# Mutating a minibinder against a winged helix-turn-helix transcriptional regulator

The target is a winged helix-turn-helix transcriptional regulator, possibly just one domain of it.

Target sequence: MDDETLSRILKAAGDTTRRRILTLLVQEGALRVTALAAHFDMSLNSVSKHIKVLEEAGLVTRRTVGREHFIAAELEPLKVTEAWFGDLKSIWELRLEALEELLVAKDDDNAPTGNARSGTARNGTA

Starting minibinder: SKKKKKAIKLTKKQIKELRKFIKKLSSKYNELISKGELSESMAEWLSSIIEEFKELFEMFKKLYKEGLKNL

In silico complex, binder last:
């Protein structure tokens, strides 16, 4: 994922109004712009500007059925972004664990195996 | 030991790489905040992600320091 794509997604999804738009589209499915705008205390033009920002980030698609223009949510870019951060964190956690095993593990790696052989054997005298 | 020396060098390399990543992500966060392009909830989420990587960074630094002491 490049820096411009990440920024565009974060800007588009970060706005309170645009998050509400996405939520409504997920809950109710695809909506006409006028039906969507009825949920907000702002002009149709203002809602349309928010929709354009979402569309440019790939977070909505516009579908024409006859004379009607429907807006549908596309959440895949947000899922990909969240997964990308999770994957990166997991990679770094695995790197840390591997290095910890090499640097801090001492009971098995640092024990003198030849000299401690009788101690590890236990002889079964429980 | 030879294995521990190699691991210490790799730890230092990982610290440098993680520092660069955190710096880049923090710079992006600050840019978006200064432009007013993040809501409070999105800023909190991105800040929490940055903090998670900073915690990992501190764990790598601690591991490096401990590795040097035991070398």
């Amino acid at each position: 994922m490049d820096d411009e794509t990440l920024s565009r997604i974060l800007k588009a999804a970060g706005d309170t109004t645009r998050r509400r738009i996405l939520t409504l589209l997920v809950q109710e499915g695809a909506l006409r712009v006028t039906a969507l705008a009825a949920h907000f205390d702002m002009s149709l033009n203002s809602v349309s500007k928010h929709i354009k920002v979402l569309e440019e980030a790939g977070l909505v698609t516009r579908r024409t059925v006859g004379r009607e223009h429907f807006i549908a949510a596309e959440l895949e870019p947000l899922k990909v972004t969240e997964a990308w951060f999770g994957d990166l964190k997991s990679i770094w956690e695995l790197r840390l664990e591997a290095l910890e095993e090499l640097l801090v593990a001492k009971d098995d790696d640092n024990a003198p195996t030849g000299n401690a052989r009788s101690g590890t054997a236990r002889n079964g005298t429980a | 030991s030879k294995k521990k020396k190699k691991a210490i060098k790799l730890t230092k390399k990982q610290i440098k790489e993680l520092r660069k990543f955190i710096k880049k992500l923090s710079s992006k966060y600050n840019e978006l905040i200064s432009k007013g392009e993040l809501s409070e909830s999105m800023a909190e989420w991105l800040s929490s992600i940055i903090e998670e990587f900073k915690e990992l960074f501190e764990m790598f630094k601690k591991l490096y320091k401990e590795g040097l002491k035991n070398l």

All structures and outcomes here are computed predictions, and none of these binders has been made or measured.

## Trial 1: M42F+F60H

M42F+F60H ranks far lower than the starting design, our initial reference, and cannot be placed reliably on the target. Binder M42, in helix 2, normally rests against the target's A13 and G14. Further along that helix, F60 fills a largely greasy patch formed by target W92, R95, L96 and L99. A smaller, polar histidine could suit that patch poorly, though the pair doesn't show which mutation is responsible.

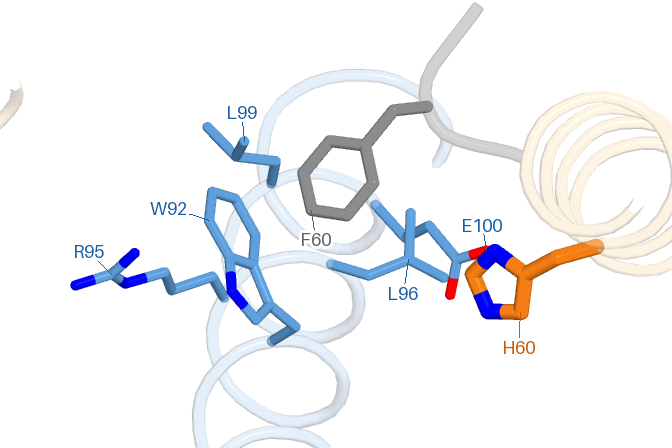
F60H, overlaid on the reference pose near target W92, R95, L96 and L99, with the old side chain gray, the new one orange and target residues blue. Dashes in these pictures mark polar contacts in a single prediction; the text follows the consensus of the predictions, so the two can differ.

## Trial 2: L18R+F60Q

L18R+F60Q also ranks far lower, with no dependable pose. In the reference, L18 on helix 1 and F60 on helix 2 both lie against the target's W92. The mutations put a charge and an amide where hydrophobic groups covered that ring. Burying either without a polar partner is costly, so both are plausible causes.

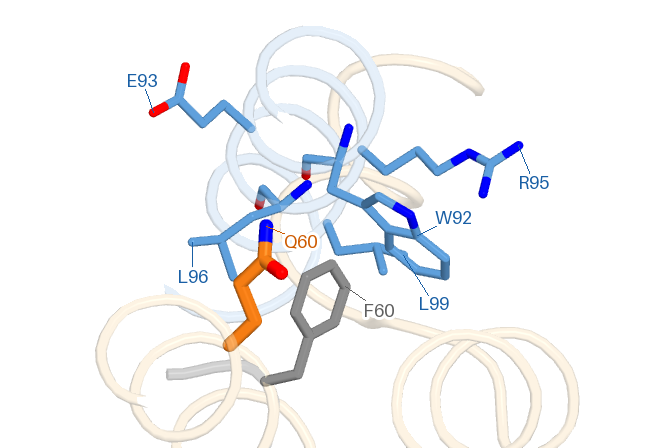
F60Q, overlaid on the reference pose beside target W92, R95, L96 and L99.

## Trial 3: L25I+M42T

With L25I+M42T the design ranks far lower, and its placement becomes uncertain. L25, in helix 1, touches the target's F85, and isoleucine keeps its size and hydrophobicity. Threonine at 42 is the bigger departure, being short, polar and less comfortable in a helix. It may fail to reach target A13 and G14 as methionine does.

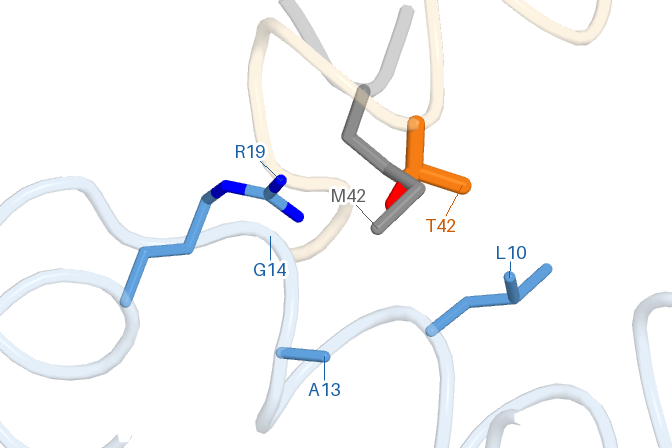
M42T, overlaid on the reference pose near target L10, A13 and G14.

## Trial 4: L38M+S41D

L38M+S41D ranks far higher and becomes the reference. Position 38, in the loop between the helices, goes from grazing target L10 to grazing target G14 and T16. Position 41, early in helix 2, only brushes the target's R19 before and after, so no salt bridge can be credited.

Elsewhere, binder F21 gains contact with target F85, while binder Q14 trades packing against target W92 for a hydrogen bond to it and leans on target R95. Binder E17 and E37 stop packing against target W92 and K11, respectively. The binder may be seating itself differently, but the mutated residues' own contacts don't explain so large a gain.

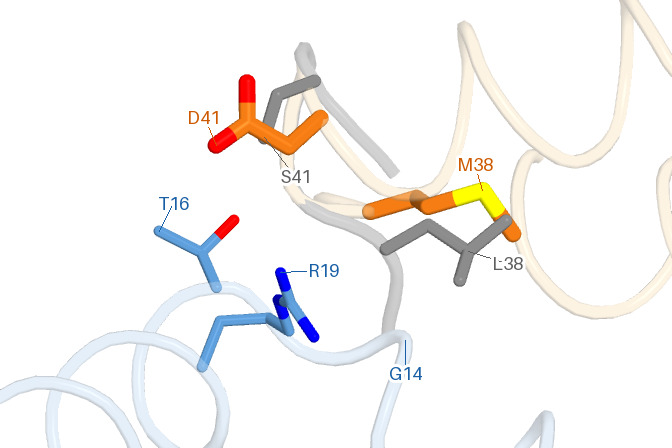
L38M+S41D near target G14, T16 and R19, with the old binder overlaid on the new pose.

## Trial 5: K4D+L56N

K4D+L56N ranks far lower than this new reference and yields no trustworthy complex. K4, near the start of helix 1, lays its long side chain on the target's L103. L56, in helix 2, rests against target K89 and E93. Aspartate and asparagine offer little hydrocarbon to replace either contact, and asparagine is also a weak helix former, so either mutation could hurt.

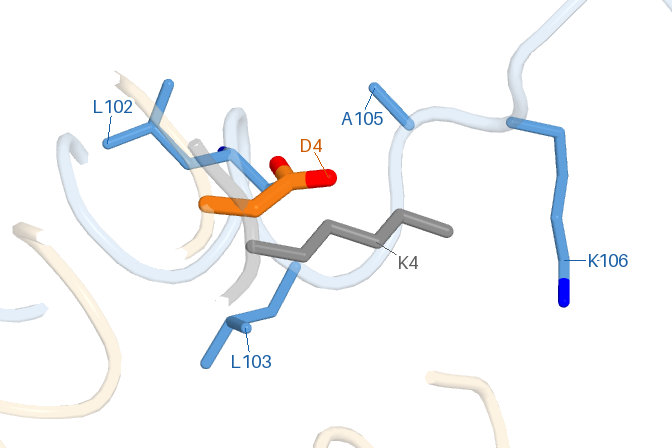
K4D, overlaid on the reference pose near target L102, L103 and K106.

## Trial 6: K28L+M38K

The K28L+M38K variant ranks far lower. K28, in helix 1, forms a salt bridge with the target's D3, hydrogen-bonds to S7 and lies against L6. Leucine gives all that up for glancing contact with target L10 and K11. At 38, lysine loses methionine's light touch on target G14 and T16, and binder L32 also leaves target L10. The losses at 28 are the most visible, but that doesn't establish them as the cause.

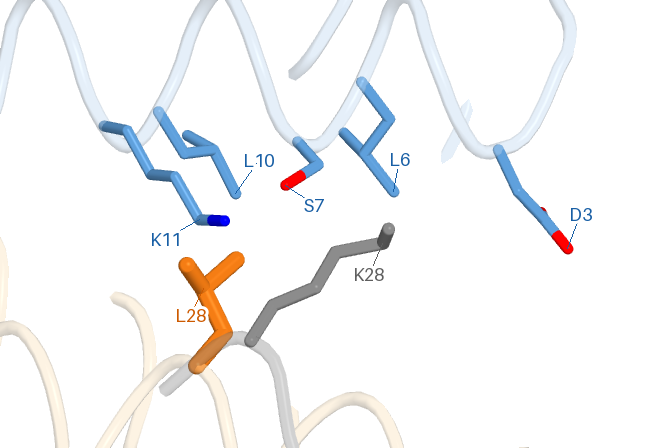
K28L among target D3, L6, S7, L10 and K11.

## Trial 7: L32V+F53W

L32V+F53W ranks far lower, and the prediction settles on no credible pose. L32, late in helix 1, contacts target L10 and K11, which the shorter valine may not reach. F53, in helix 2, is surrounded by target F85, L88, K89 and W92, and tryptophan may be too bulky for that space. The two effects can't be separated here.

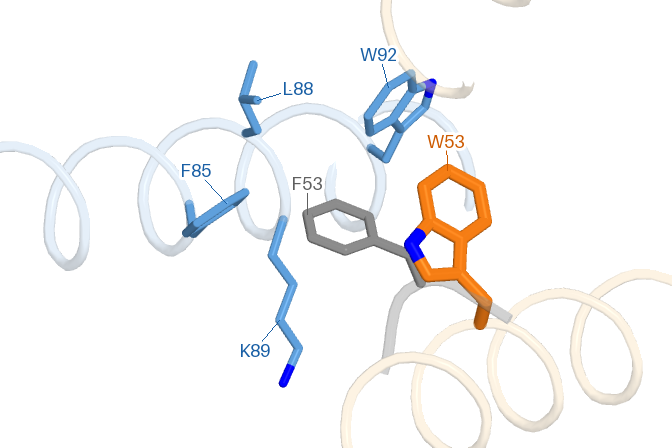
F53W, overlaid on the reference pose among target F85, L88, K89 and W92.

## Trial 8: E37R+L63R

The double arginine mutant E37R+L63R ranks far lower, again without a reliable placement. Loop residue E37 makes a backbone hydrogen bond to the target's T16, which arginine could in principle keep. L63, in helix 2, nestles among target L96, L99, E100 and L103. A charge amid those leucines looks the likelier problem, even with a glutamate nearby.

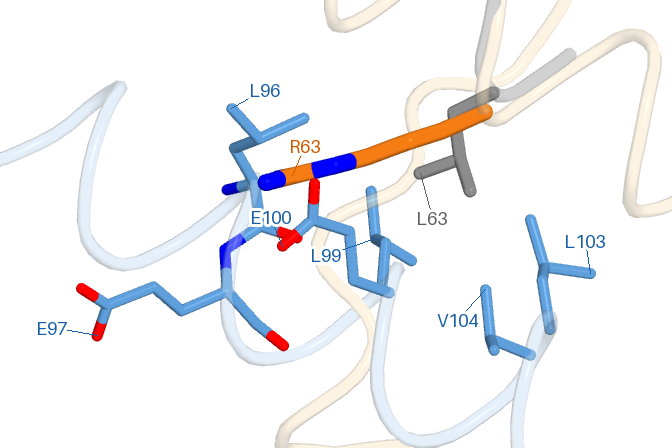
L63R, overlaid on the reference pose near target L96, L99, E100 and L103.

## Trial 9: M38L+D41E

M38L+D41E ranks lower. The longer glutamate at 41 does reach the target's R19 and form a salt bridge, while the restored leucine at 38 skims target L10 and G14 instead of G14 and T16. However, binder S39 loses its packing against target R19, and binder K28 comes off target L6. A new salt bridge is thus no guarantee of a better design, and losing M38 may be part of the cost.

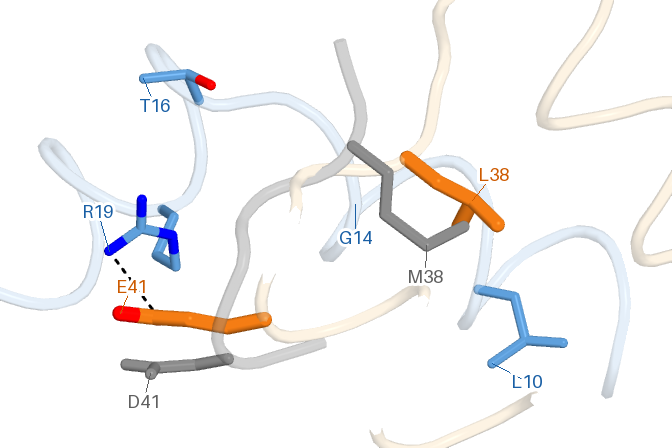
M38L+D41E beside target L10, G14, T16 and R19.

## Trial 10: Q14N+E37T

Q14N+E37T ranks higher and takes over as the reference. In helix 1, the shorter N14 keeps glutamine's hydrogen bonds to target W92 and R95, though it no longer packs against R95. In the loop, T37 retains the backbone hydrogen bond to target T16, adds a backbone-to-backbone one, and also hydrogen-bonds to target D15. Swapping an acid for a hydroxyl beside an aspartate makes chemical sense, but neither mutation is tried alone.

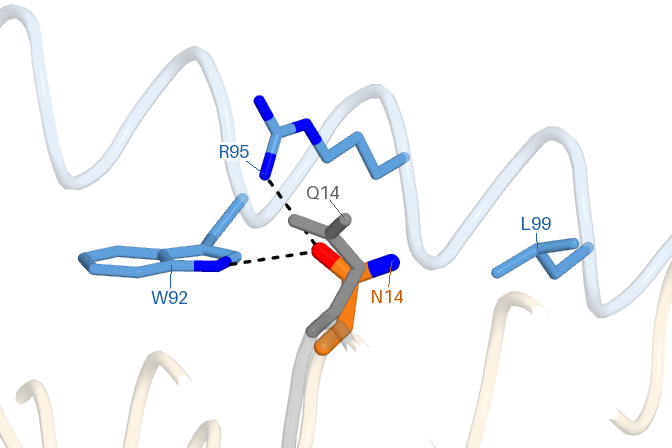
Q14N next to target W92 and R95.

## Trial 11: M42F

On its own, M42F ranks higher, so it is carried into the reference. Phenylalanine keeps methionine's contacts with target A13 and G14 and extends to L10 and R19. Binder S39 also gains a hydrogen bond to target R19. Alanine and glycine leave room on a helix surface, and a broad ring probably fills it more fully. This points to F60H as the trouble in trial 1, although the background has changed since then.

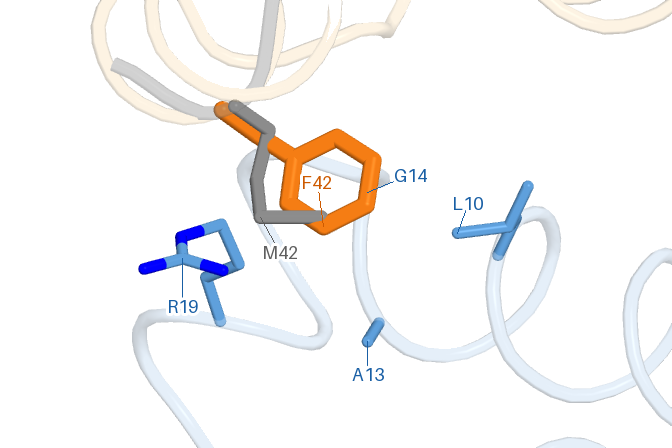
M42F against target L10, A13, G14 and R19.

## Trial 12: S1L+K3N

S1L+K3N ranks about the same, and the reference stays. S1, at the binder's tip, only brushes the target's D107, and leucine there makes no lasting contact. Position 3 stays clear of the target as either lysine or asparagine. Both appear to lie outside the working interface.

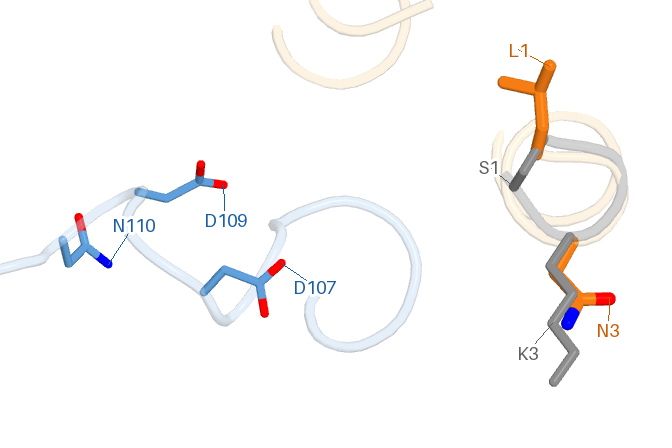
S1L+K3N near target D107, D109 and N110.

## Trial 13: E17P+L25F

E17P+L25F ranks far lower. Proline removes the salt bridge between binder E17 and target R95 and only grazes target W92. It also lacks the backbone NH needed in the middle of helix 1. F25 still touches target F85, as leucine does, but binder F21 loses target W84 and binder K28 loses target D3 and L6. These losses suggest that helix 1 is displaced, whether by the proline, the larger ring or both.

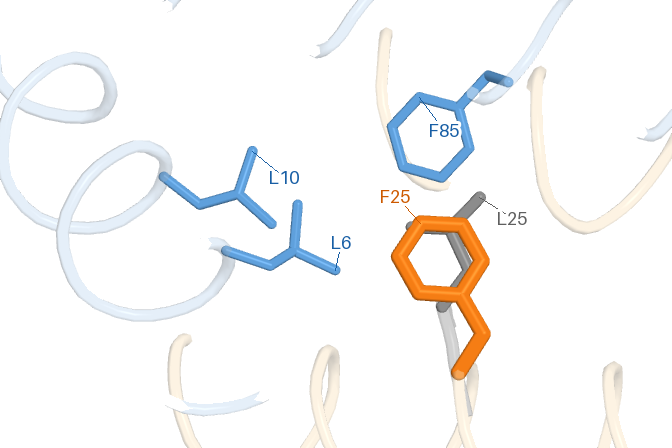
L25F near target L6, L10 and F85.

## Trial 14: K9A+L56I

K9A+L56I ranks level with the reference and is not kept. Position 9, in helix 1, has no steady contact either way. Isoleucine at 56 keeps target E93 and exchanges K89 for W92. Binder F53 loses target F85, while binder K4 gains a hydrogen bond to the backbone of target A105. Position 56 seems to accept another hydrophobic side chain of similar size.

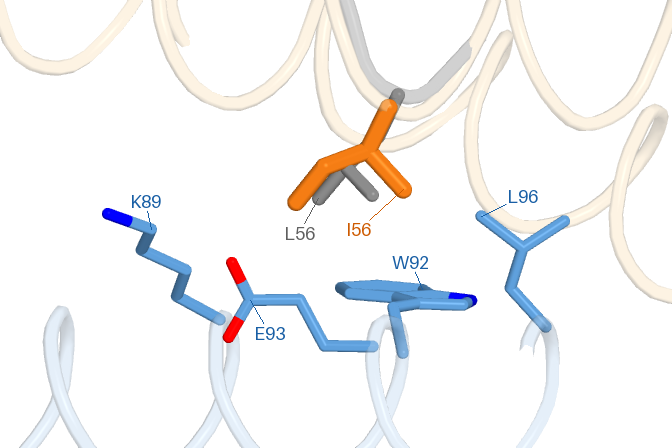
L56I among target K89, W92, E93 and L96.

## Trial 15: D41S+E52K

The ranking hardly moves with D41S+E52K, and neither is adopted. D41 has no steady contact in this reference, and serine merely skims the target's R19. In helix 2, K52 loses glutamate's salt bridge to target K89 but still lies against it, so that charge pair looks dispensable. Since position 41 can revert without evident cost, M38 may be the more useful half of trial 4.

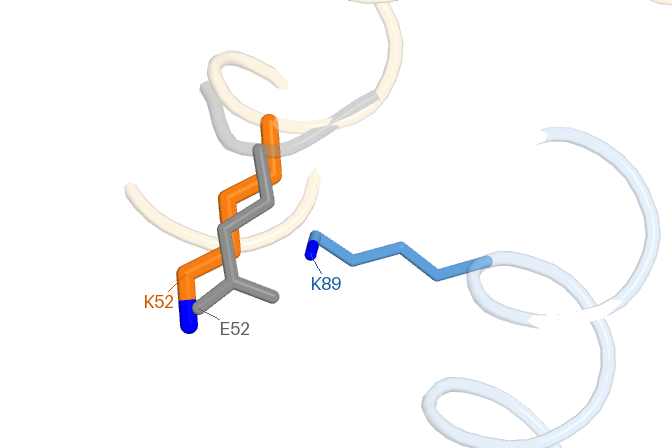
E52K alongside target K89.

## Trial 16: K28I

K28I ranks about even with the reference, which is retained. Isoleucine gives up the salt bridge to target D3, the hydrogen bond to S7 and the contact with L6, and instead rests on target S7 and L10. Binder E31 gains a salt bridge to target K11, binder K35 no longer sits close to that like charge, and binder L32 leaves target L10. The changes may offset each other. Lysine is not required here, which shifts suspicion in trial 6 toward M38K, though leucine and isoleucine need not behave alike.

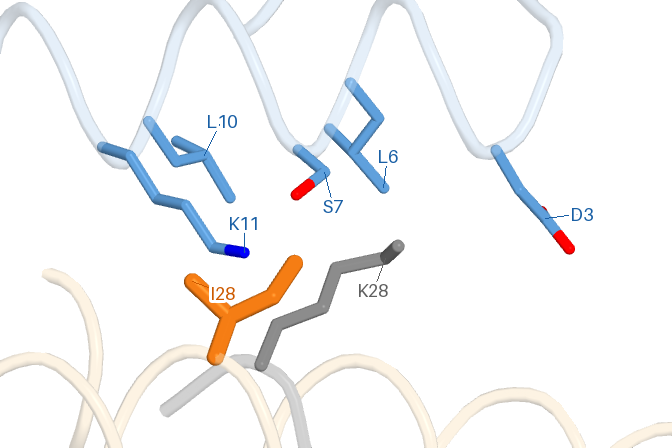
K28I beside target D3, L6, S7 and L10.

## Trial 17: E17N+L25V

E17N+L25V leaves the ranking essentially unchanged and is set aside. N17 loses the salt bridge to target R95 and only brushes W92. V25 still reaches target F85, and binder K28 picks up target L10. The missing salt bridge is therefore unlikely to explain trial 13. Tolerance of a branched residue at 25 also makes M42T the stronger suspect in trial 3.

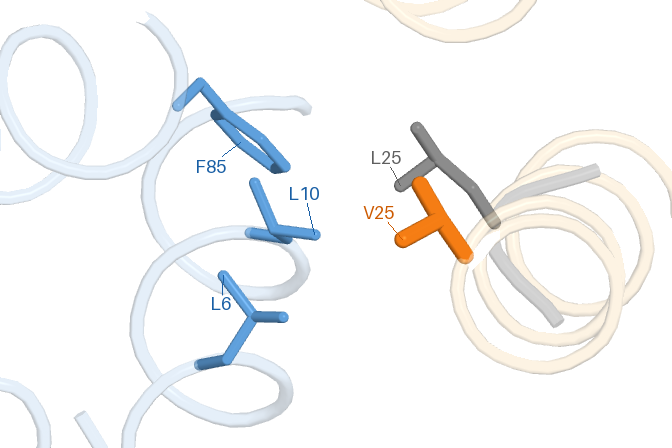
L25V near target L6, L10 and F85.

## Trial 18: K35E+E52Q

K35E+E52Q ranks no higher or lower to speak of, so the reference stands. Glutamate at 35, at the end of helix 1, removes a like-charge encounter with the target's K11 but makes only marginal contact with it. Q52 stays against target K89 without a salt bridge. As in trial 15, the charge at 52 seems to matter little.

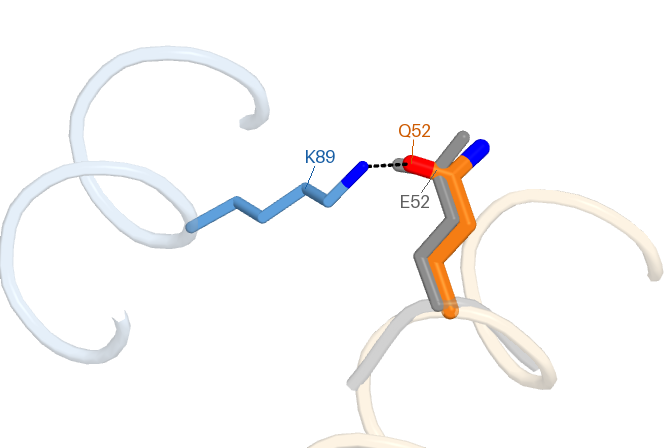
E52Q alongside target K89.

## Trial 19: E17M+F53L

E17M+F53L ranks far lower and has no convincing pose. Methionine cannot make E17's salt bridge to target R95, but trial 17 suggests that bridge is expendable. The likelier cause is F53L, since leucine may underfill the space among target F85, L88, K89 and W92. With trial 7, this hints at a close fit for phenylalanine, though both results involve a second mutation.

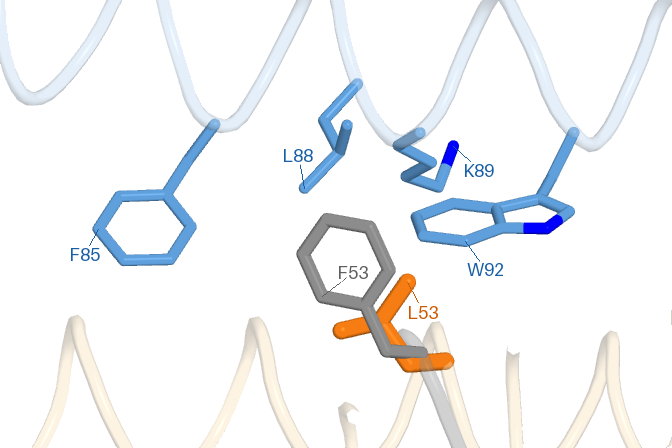
F53L, overlaid on the reference pose among target F85, L88, K89 and W92.

## The final design

The best design overall comes from trial 11 and carries Q14N+E37T+L38M+S41D+M42F. It ranks far higher than the start, and its interface is predicted with confidence.

Final sequence: SKKKKKAIKLTKKNIKELRKFIKKLSSKYNELISKGTMSEDFAEWLSSIIEEFKELFEMFKKLYKEGLKNL

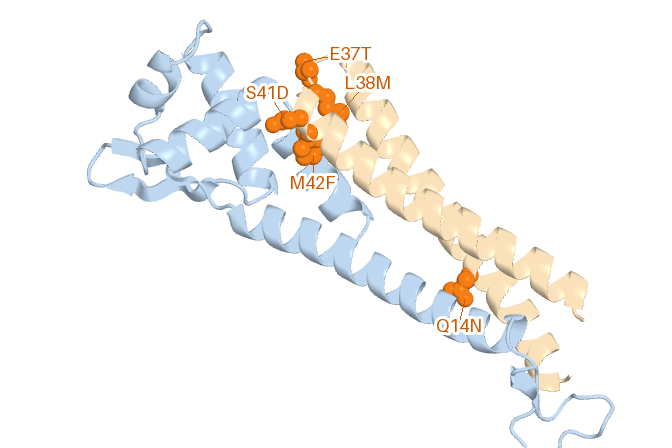
The whole final complex, with the target pale blue, the binder pale orange and side chains that differ from the start as orange spheres.

## What this target wants from a binder

The predictions favor hydrophobic cover along the target helix running from W84 to L103. Binder F21, L25, W45, I49 and F53 gather around target F85, while L18, F60 and L63 continue the cover from target W92 to L103. Phenylalanine at 53 and 60 and leucine at 18 and 63 are the safest choices, as every variant replacing one ranks far lower, albeit always in a pair. Positions 25 and 56 tolerate modest aliphatic swaps.

Around target L10 to R19, the predictions favor phenylalanine at binder 42, the only gain traced to a single mutation. The neighboring loop does best with T37 and M38, with T37 and S39 supplying hydrogen bonds to the target's G14 to T16 stretch. At 14, a small amide keeps the hydrogen bonds to target W92 and R95.

The salt bridges from binder 17, 28 and 52 can each go with little predicted effect, and positions 1, 3 and 9 look permissive. The changes to avoid, on this mostly paired evidence, are polar or charged groups in the hydrophobic patches, resizing F53, threonine at 42, lysine at 38 and proline within helix 1.